Designing a nanobody against a pyridoxamine 5'-phosphate oxidase family protein

Target, from a Chloroflexota bacterium: MIDWTEELLTQIEAFSRVALSYPGIDGYPVVLPLPLAFDRDKRCFTLPIPHQRPVPASMEQVSLTLLRYDEQMKGERYLLLYGHMTETGKDWTFTPSHVVLRQWRRRA

Starting nanobody, numbered sequentially like the target: QVQLVESGGGLVQAGGSLRLSCAASGSISSFVLMGWYRQAPGKQRELVAAIIFDGTINYADSVKGRFTLSRDNAKNTVYLQMNSLKPEDTAVYYCNVLVFREYWGQGTQVTVSS

Computed backbone of the complex, before any changes:
Amino acid sequence: MIDWTEELLTQIEAFSRVALSYPGIDGYPVVLPLPLAFDRDKRCFTLPIPHQRPVPASMEQVSLTLLRYDEQMKGERYLLLYGHMTETGKDWTFTPSHVVLRQWRRRA
Amino acid sequence: QVQLVESGGGLVQAGGSLRLSCAASGSISSFVLMGWYRQAPGKQRELVAAIIFDGTINYADSVKGRFTLSRDNAKNTVYLQMNSLKPEDTAVYYCNVLVFREYWGQGTQVTVSS
């Protein structure tokens, strides 16, 4: 269960690059780079997935990785979200259910 | 499903070199992140080096200039070349691959004696 604090919401909005990952029906994992499109009020992401995409084996075991360069750490930070996706018109929606935060530490 | 096989750890004197290998199972054509983390006794696991989906390679400040991450796509293998090793590099090194979930290797011990 995600604790949707204002801090978390603000952190999500600071990212600029997104990678969607899901299991493909052919048995190989799929990774799709996407722009960040977060809906703060609905707590979900819009996925402008290209027409020609590998068919997912599951819509329920999907991950979304947010990445940004951190000037203070001088490296990439990422925020890993686990959840599911659903079709909404021409786009898909990712609804997160778990947060797995990973950070590069420069001074540990 | 992804399985990771790590190798290349061991005992080495300060100033020496080691090369760690992490072979991922199957033919992985895409990934979010592949790389290495390490954990010394009593410390938190920390990033050492990683390559992400756009080709960017990130290194911890403490290893820049000494460690080199490289990749062999034909073998689905990522390597960590560790040069000019110091006692403070002593840790268990874990391979990490992120696709639709995180996959971790079993860890390989690196011990640098002074």

All structures and outcomes here are computed predictions, not measurements.

Round 1. V99 in CDR3 packs on target P29 and makes a backbone hydrogen bond to S21. Would V99A help or hurt the interaction? Prediction: it helps greatly and is carried forward. The binder shifts: A99 keeps target P29 but bonds to the target at S63, while binder F100 bonds to S21. The smaller side chain probably lets the loop settle better against these strands.

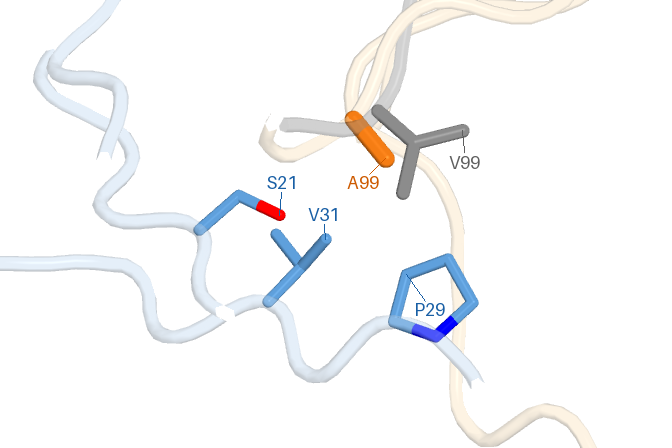
V99A beside target S21, P29 and V31, with the old side chain gray, the new one orange and target residues blue. These views use one predicted model apiece and draw its polar contacts as dashes; a bond that most other predictions lack is treated as absent in the text.

Round 2. In CDR1, F31 rests on target P29 and L33 on Y78. Consider F31H with L33F: do they raise, lower or preserve binding? Prediction: they lower it, so neither stays. F33 adds target L67 and W104, but H31 leaves P29 and only grazes V31. Losing the ring against proline may outweigh the added packing, though the replacements are not tested separately.

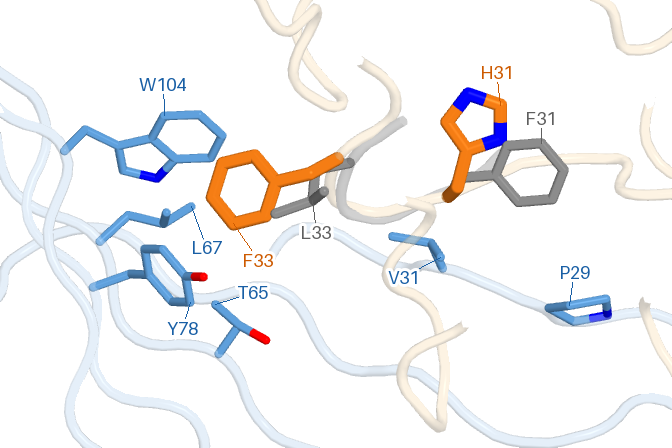
F31H and L33F with target P29, V31, L67, Y78 and W104.

Round 3. F100 in CDR3 lies against target S21, Y22, P23, P29 and Q61. Before F100S goes on an order sheet, does it hurt binding? Prediction: yes, binding suffers. Serine keeps the backbone bond to target S21 but loses P29 and Q61, probably because it is too small to span the patch.

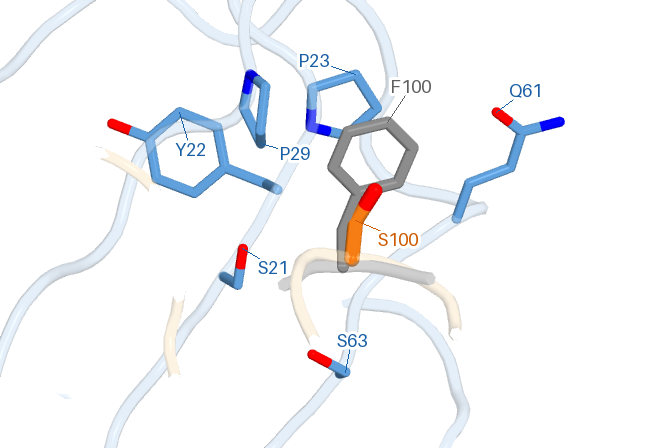
F100S with target S21, Y22, P23, P29 and Q61.

Round 4. V32 in CDR1 packs on target A19, V31 and T65. Would V32N help or hurt? Prediction: it hurts. Asparagine hydrogen-bonds to target T65 but gives up A19 and V31. One polar bond seems a poor exchange for covering those nonpolar side chains.

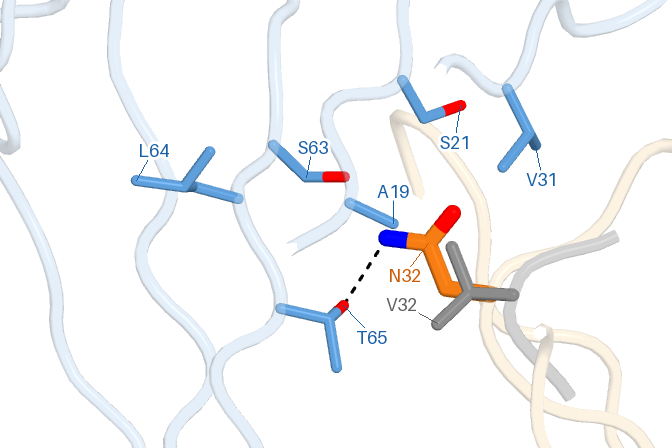
V32N with target A19, V31 and T65.

Round 5. Consider F100R, replacing the ring that spans target S21, Y22, P23, P29 and Q61. What happens to binding? Prediction: it falls sharply. The binder moves, R100 misses target P29 and Q61, and A99 loses its bond to S63. Length alone is apparently not enough, as a flexible, charged chain lacks the ring's broad nonpolar face.

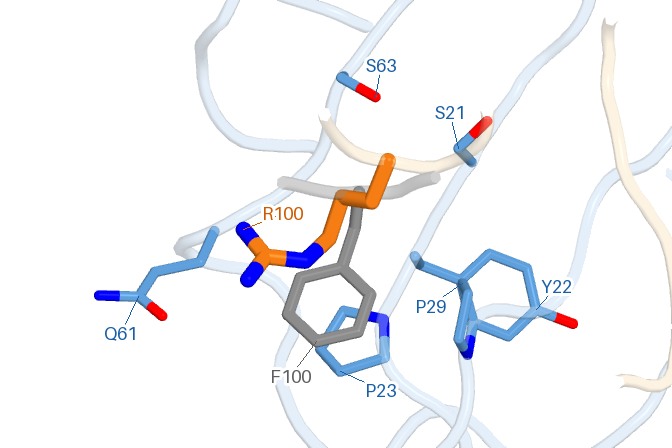
F100R with target S21, Y22, P23, P29, Q61 and S63.

Round 6. In CDR2, T56 only brushes target R17 and E76, and Y59 has no stable contact. Do T56D and Y59R together hurt binding? Prediction: no, they actually help, and both are carried forward. D56 packs on target E76 despite their like charges, and R59 stays out of contact. Binder I52 and N58 gain contacts with E76, while F53 trades target L67 for V31. A resettled CDR2 may explain the gain, but neither replacement can be credited alone.

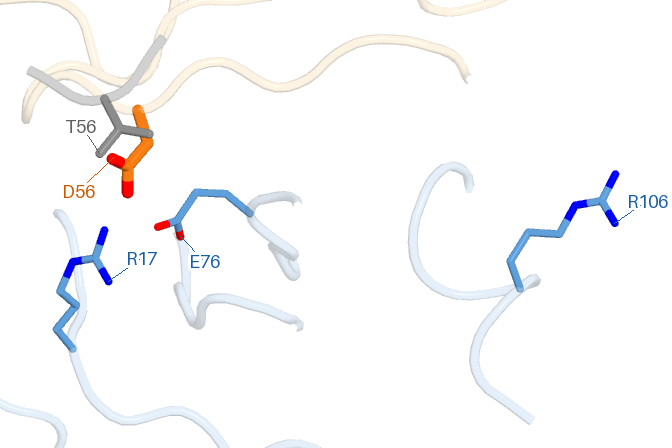
T56D with target R17, E76 and R106.

Round 7. I52 in CDR2 packs on target L67 and E76, and D56 also touches E76. Would I52A with D56E help or hurt? Prediction: they help, and both join the best design so far. A52 scarcely reaches target L67, E56 remains near the like-charged E76, and binder F53 regains L67. Trimming position 52 may make room for that ring, although the contacts do not clearly explain the gain.

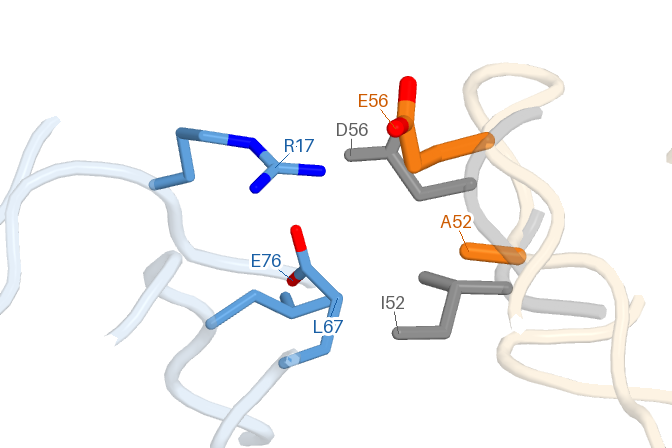
I52A and D56E with target R17, L67 and E76.

Round 8. G26 in CDR1 makes a backbone hydrogen bond to target Y28, and Y103 in CDR3 grazes P29. Consider G26R with Y103D: is binding preserved? Prediction: no, it drops steeply. R26 packs on target Y28 without the bond, and D103 makes no lasting contact. The binder shifts, and its V2 and F31 leave target P29. Either replacement could be disturbing this corner.

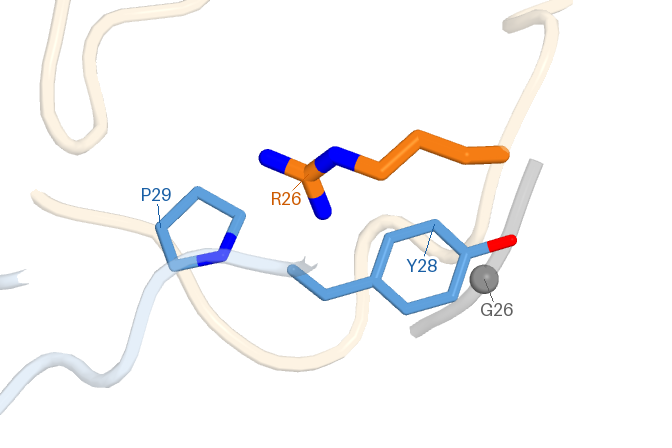
G26R with target Y28 and P29.

Round 9. N58 in CDR2 packs on target E76 and W104 and hydrogen-bonds to Y78. Does N58L hurt binding? Prediction: yes, it does. Of those target residues, leucine keeps only W104. It is similar in size to asparagine but cannot hydrogen-bond, which suggests that the amide matters.

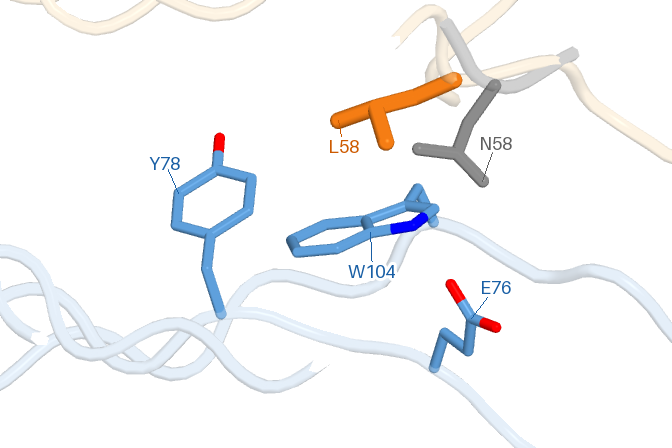
N58L with target E76, Y78 and W104.

Round 10. L33 packs on target Y78, and F100 covers the patch around target P23 and P29. Would L33T with F100Y help or hurt? Prediction: they hurt badly. Y100 keeps all of phenylalanine's contacts, while the shorter T33 loses target Y78. That points toward position 33, but a cost from tyrosine's hydroxyl cannot be excluded.

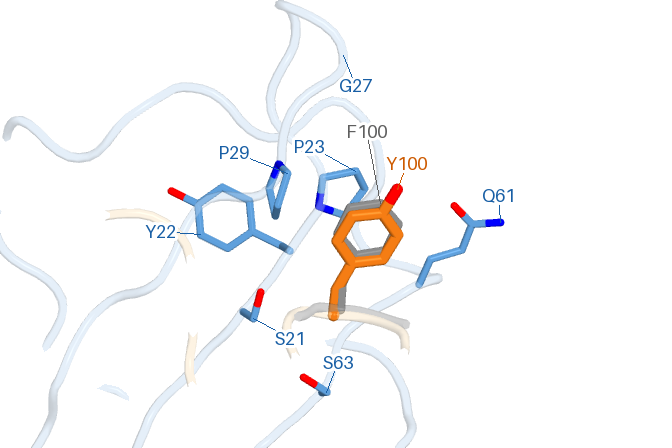
F100Y with target S21, Y22, P23, P29 and Q61.

Round 11. In CDR1, S27 makes a backbone hydrogen bond to target Y28, and F31 packs on Y28 and P29. Consider S27L with F31W: does binding rise, fall or hold? Prediction: it falls. L27 loses steady contact, and W31 merely brushes target V31. The larger side chains may not fit against target Y28, though their effects cannot be separated.

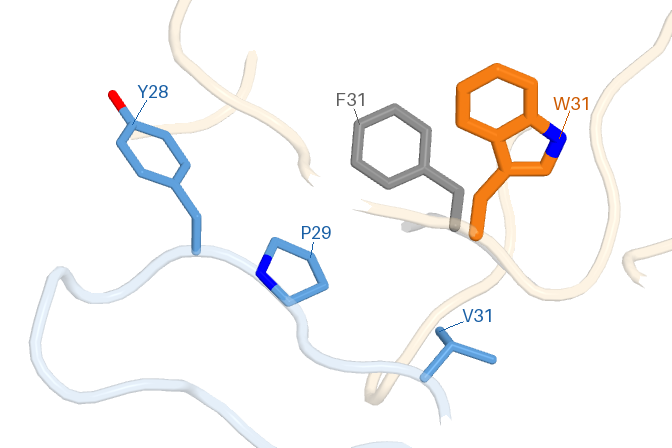
F31W with target Y28, P29 and V31.

Round 12. Before F31I is ordered, does changing only this ring, which lies on target Y28 and P29, hurt binding? Prediction: yes, severely. No reliable bound arrangement emerges, so the new contacts are unknown. Since histidine and tryptophan also lose target P29, phenylalanine's particular size and shape probably matter as well as its nonpolar character.

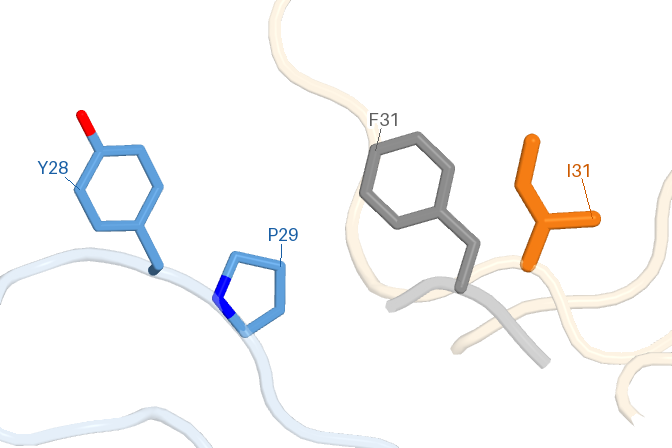
F31I with target Y28 and P29.

Round 13. S27 and F100 make backbone hydrogen bonds to target Y28 and S21, respectively. Would S27A with F100P help or hurt? Prediction: they hurt greatly. The binder shifts and both bonds vanish, leaving A27 against target Y28 and P100 against S21 and S63. Proline lacks both an aromatic ring and a backbone NH, making it a plausible but unproven cause.

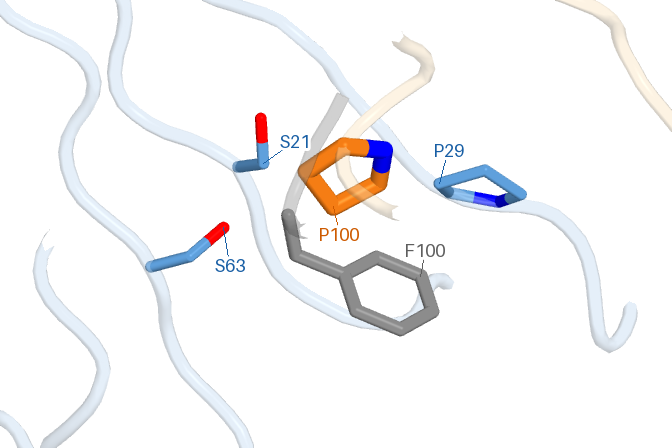
F100P with target S21, P29 and S63, the old binder laid onto the new pose.

Round 14. S30 in CDR1 lightly touches target Y28 through V31, and A50 in CDR2 has no regular partner. Consider S30F with A50D: what happens to binding? Prediction: it is much weaker. F30 packs on target V31 and D50 forms a salt bridge with R77, but the binder moves. Its V2 and F31 lose target P29, and its L47 loses W104, so the new contacts seem to displace more useful ones.

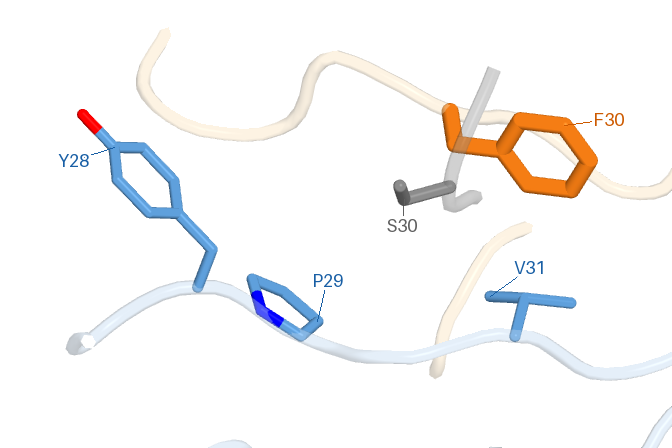
S30F with target Y28, P29 and V31.

Round 15. M34 in CDR1 makes no consistent contact with the target. Does M34V hurt binding? Prediction: no, it is essentially neutral, and the best design so far keeps methionine. Valine makes no contact either, and this position probably faces the nanobody's core.

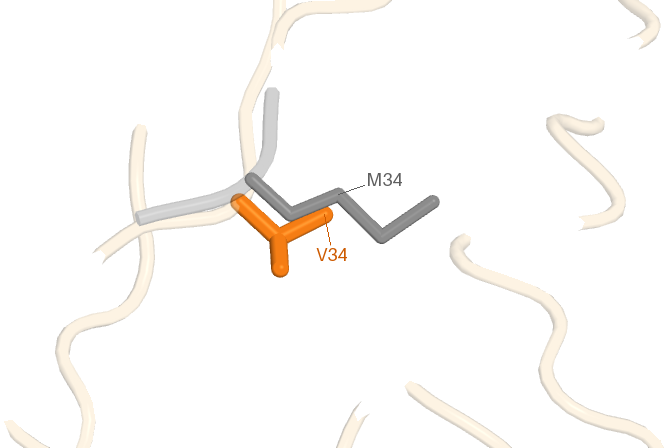
M34V, with no target residue close enough to draw.

Round 16. A50 has no steady partner, while N58 meets target E76, Y78 and W104. Would A50V with N58L help or hurt? Prediction: they hurt. V50 adds no contact, and L58 only skims target R77 and W104. Binder Y37 gains a hydrogen bond to target Y78, but as in round 9, losing the amide is a likely cost.

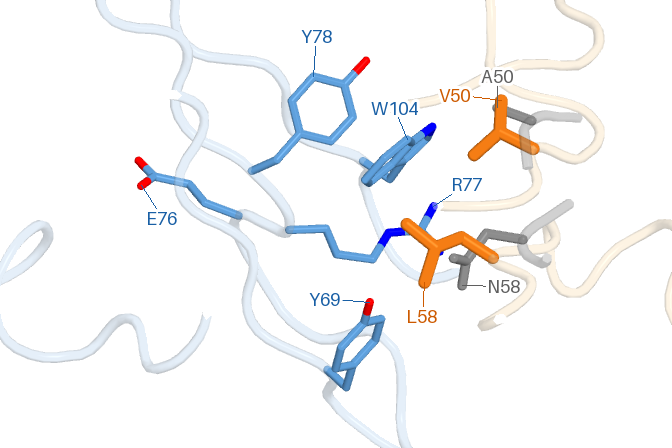
A50V and N58L with target E76, R77, Y78 and W104.

Round 17. V32 packs on target A19 and T65, and R59 has no stable contact. Consider V32P with R59Y, which restores the starting tyrosine: do they raise, lower or preserve binding? Prediction: they lower it. P32 moves to target S21 and V31, and Y59 stays out of contact. Losing valine's fit may be responsible, but the reversal at 59 could also contribute.

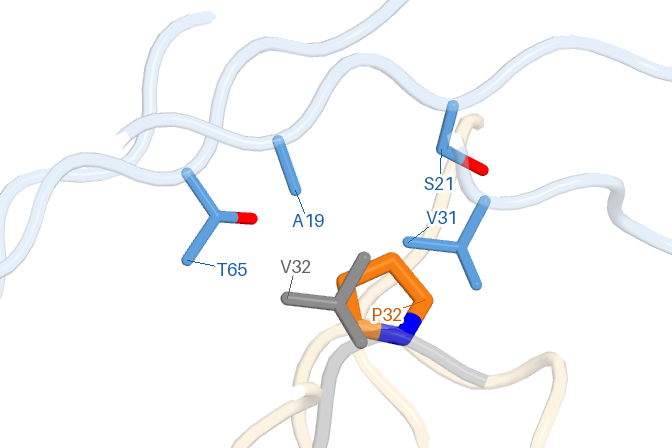
V32P with target A19, S21, V31 and T65.

The best design overall comes from round 7 and carries I52A, T56E, Y59R and V99A. It has a confidently modelled interface and is predicted to bind far better than the start.

Final sequence: QVQLVESGGGLVQAGGSLRLSCAASGSISSFVLMGWYRQAPGKQRELVAAIAFDGEINRADSVKGRFTLSRDNAKNTVYLQMNSLKPEDTAVYYCNVLAFREYWGQGTQVTVSS

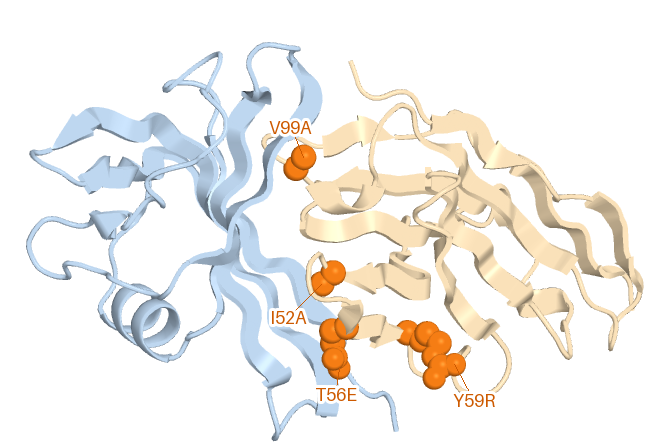
The final complex, target pale blue and binder pale orange, with side chains that differ from the start as orange spheres.

The predictions favor a binder that covers the target's strands with closely fitting nonpolar side chains and backbone hydrogen bonds. CDR3 does best with a small alanine at 99, bonded to target S63, and phenylalanine at 100, spanning target S21, Y22, P23, P29 and Q61. CDR1 favors phenylalanine at 31 on target Y28 and P29, valine at 32 on A19 and T65, and probably leucine at 33 on Y78. The backbone of binder residues 25 to 27 bonds to target Y28.

In CDR2, the predictions favor asparagine at 58 for its bond to target Y78, with F53 on target A19, V31, P33 and L67. Binder A52, E56 and R59 are supported only in combination. Salt bridges from binder D54 to target R17 and binder E102 to target R102 are present but untested.

The modelled outcomes argue against small or charged residues at 100, a polar residue at 32, leucine at 58 and replacing F31. Above all, avoid new contacts that come at the price of pulling the binder off target P29.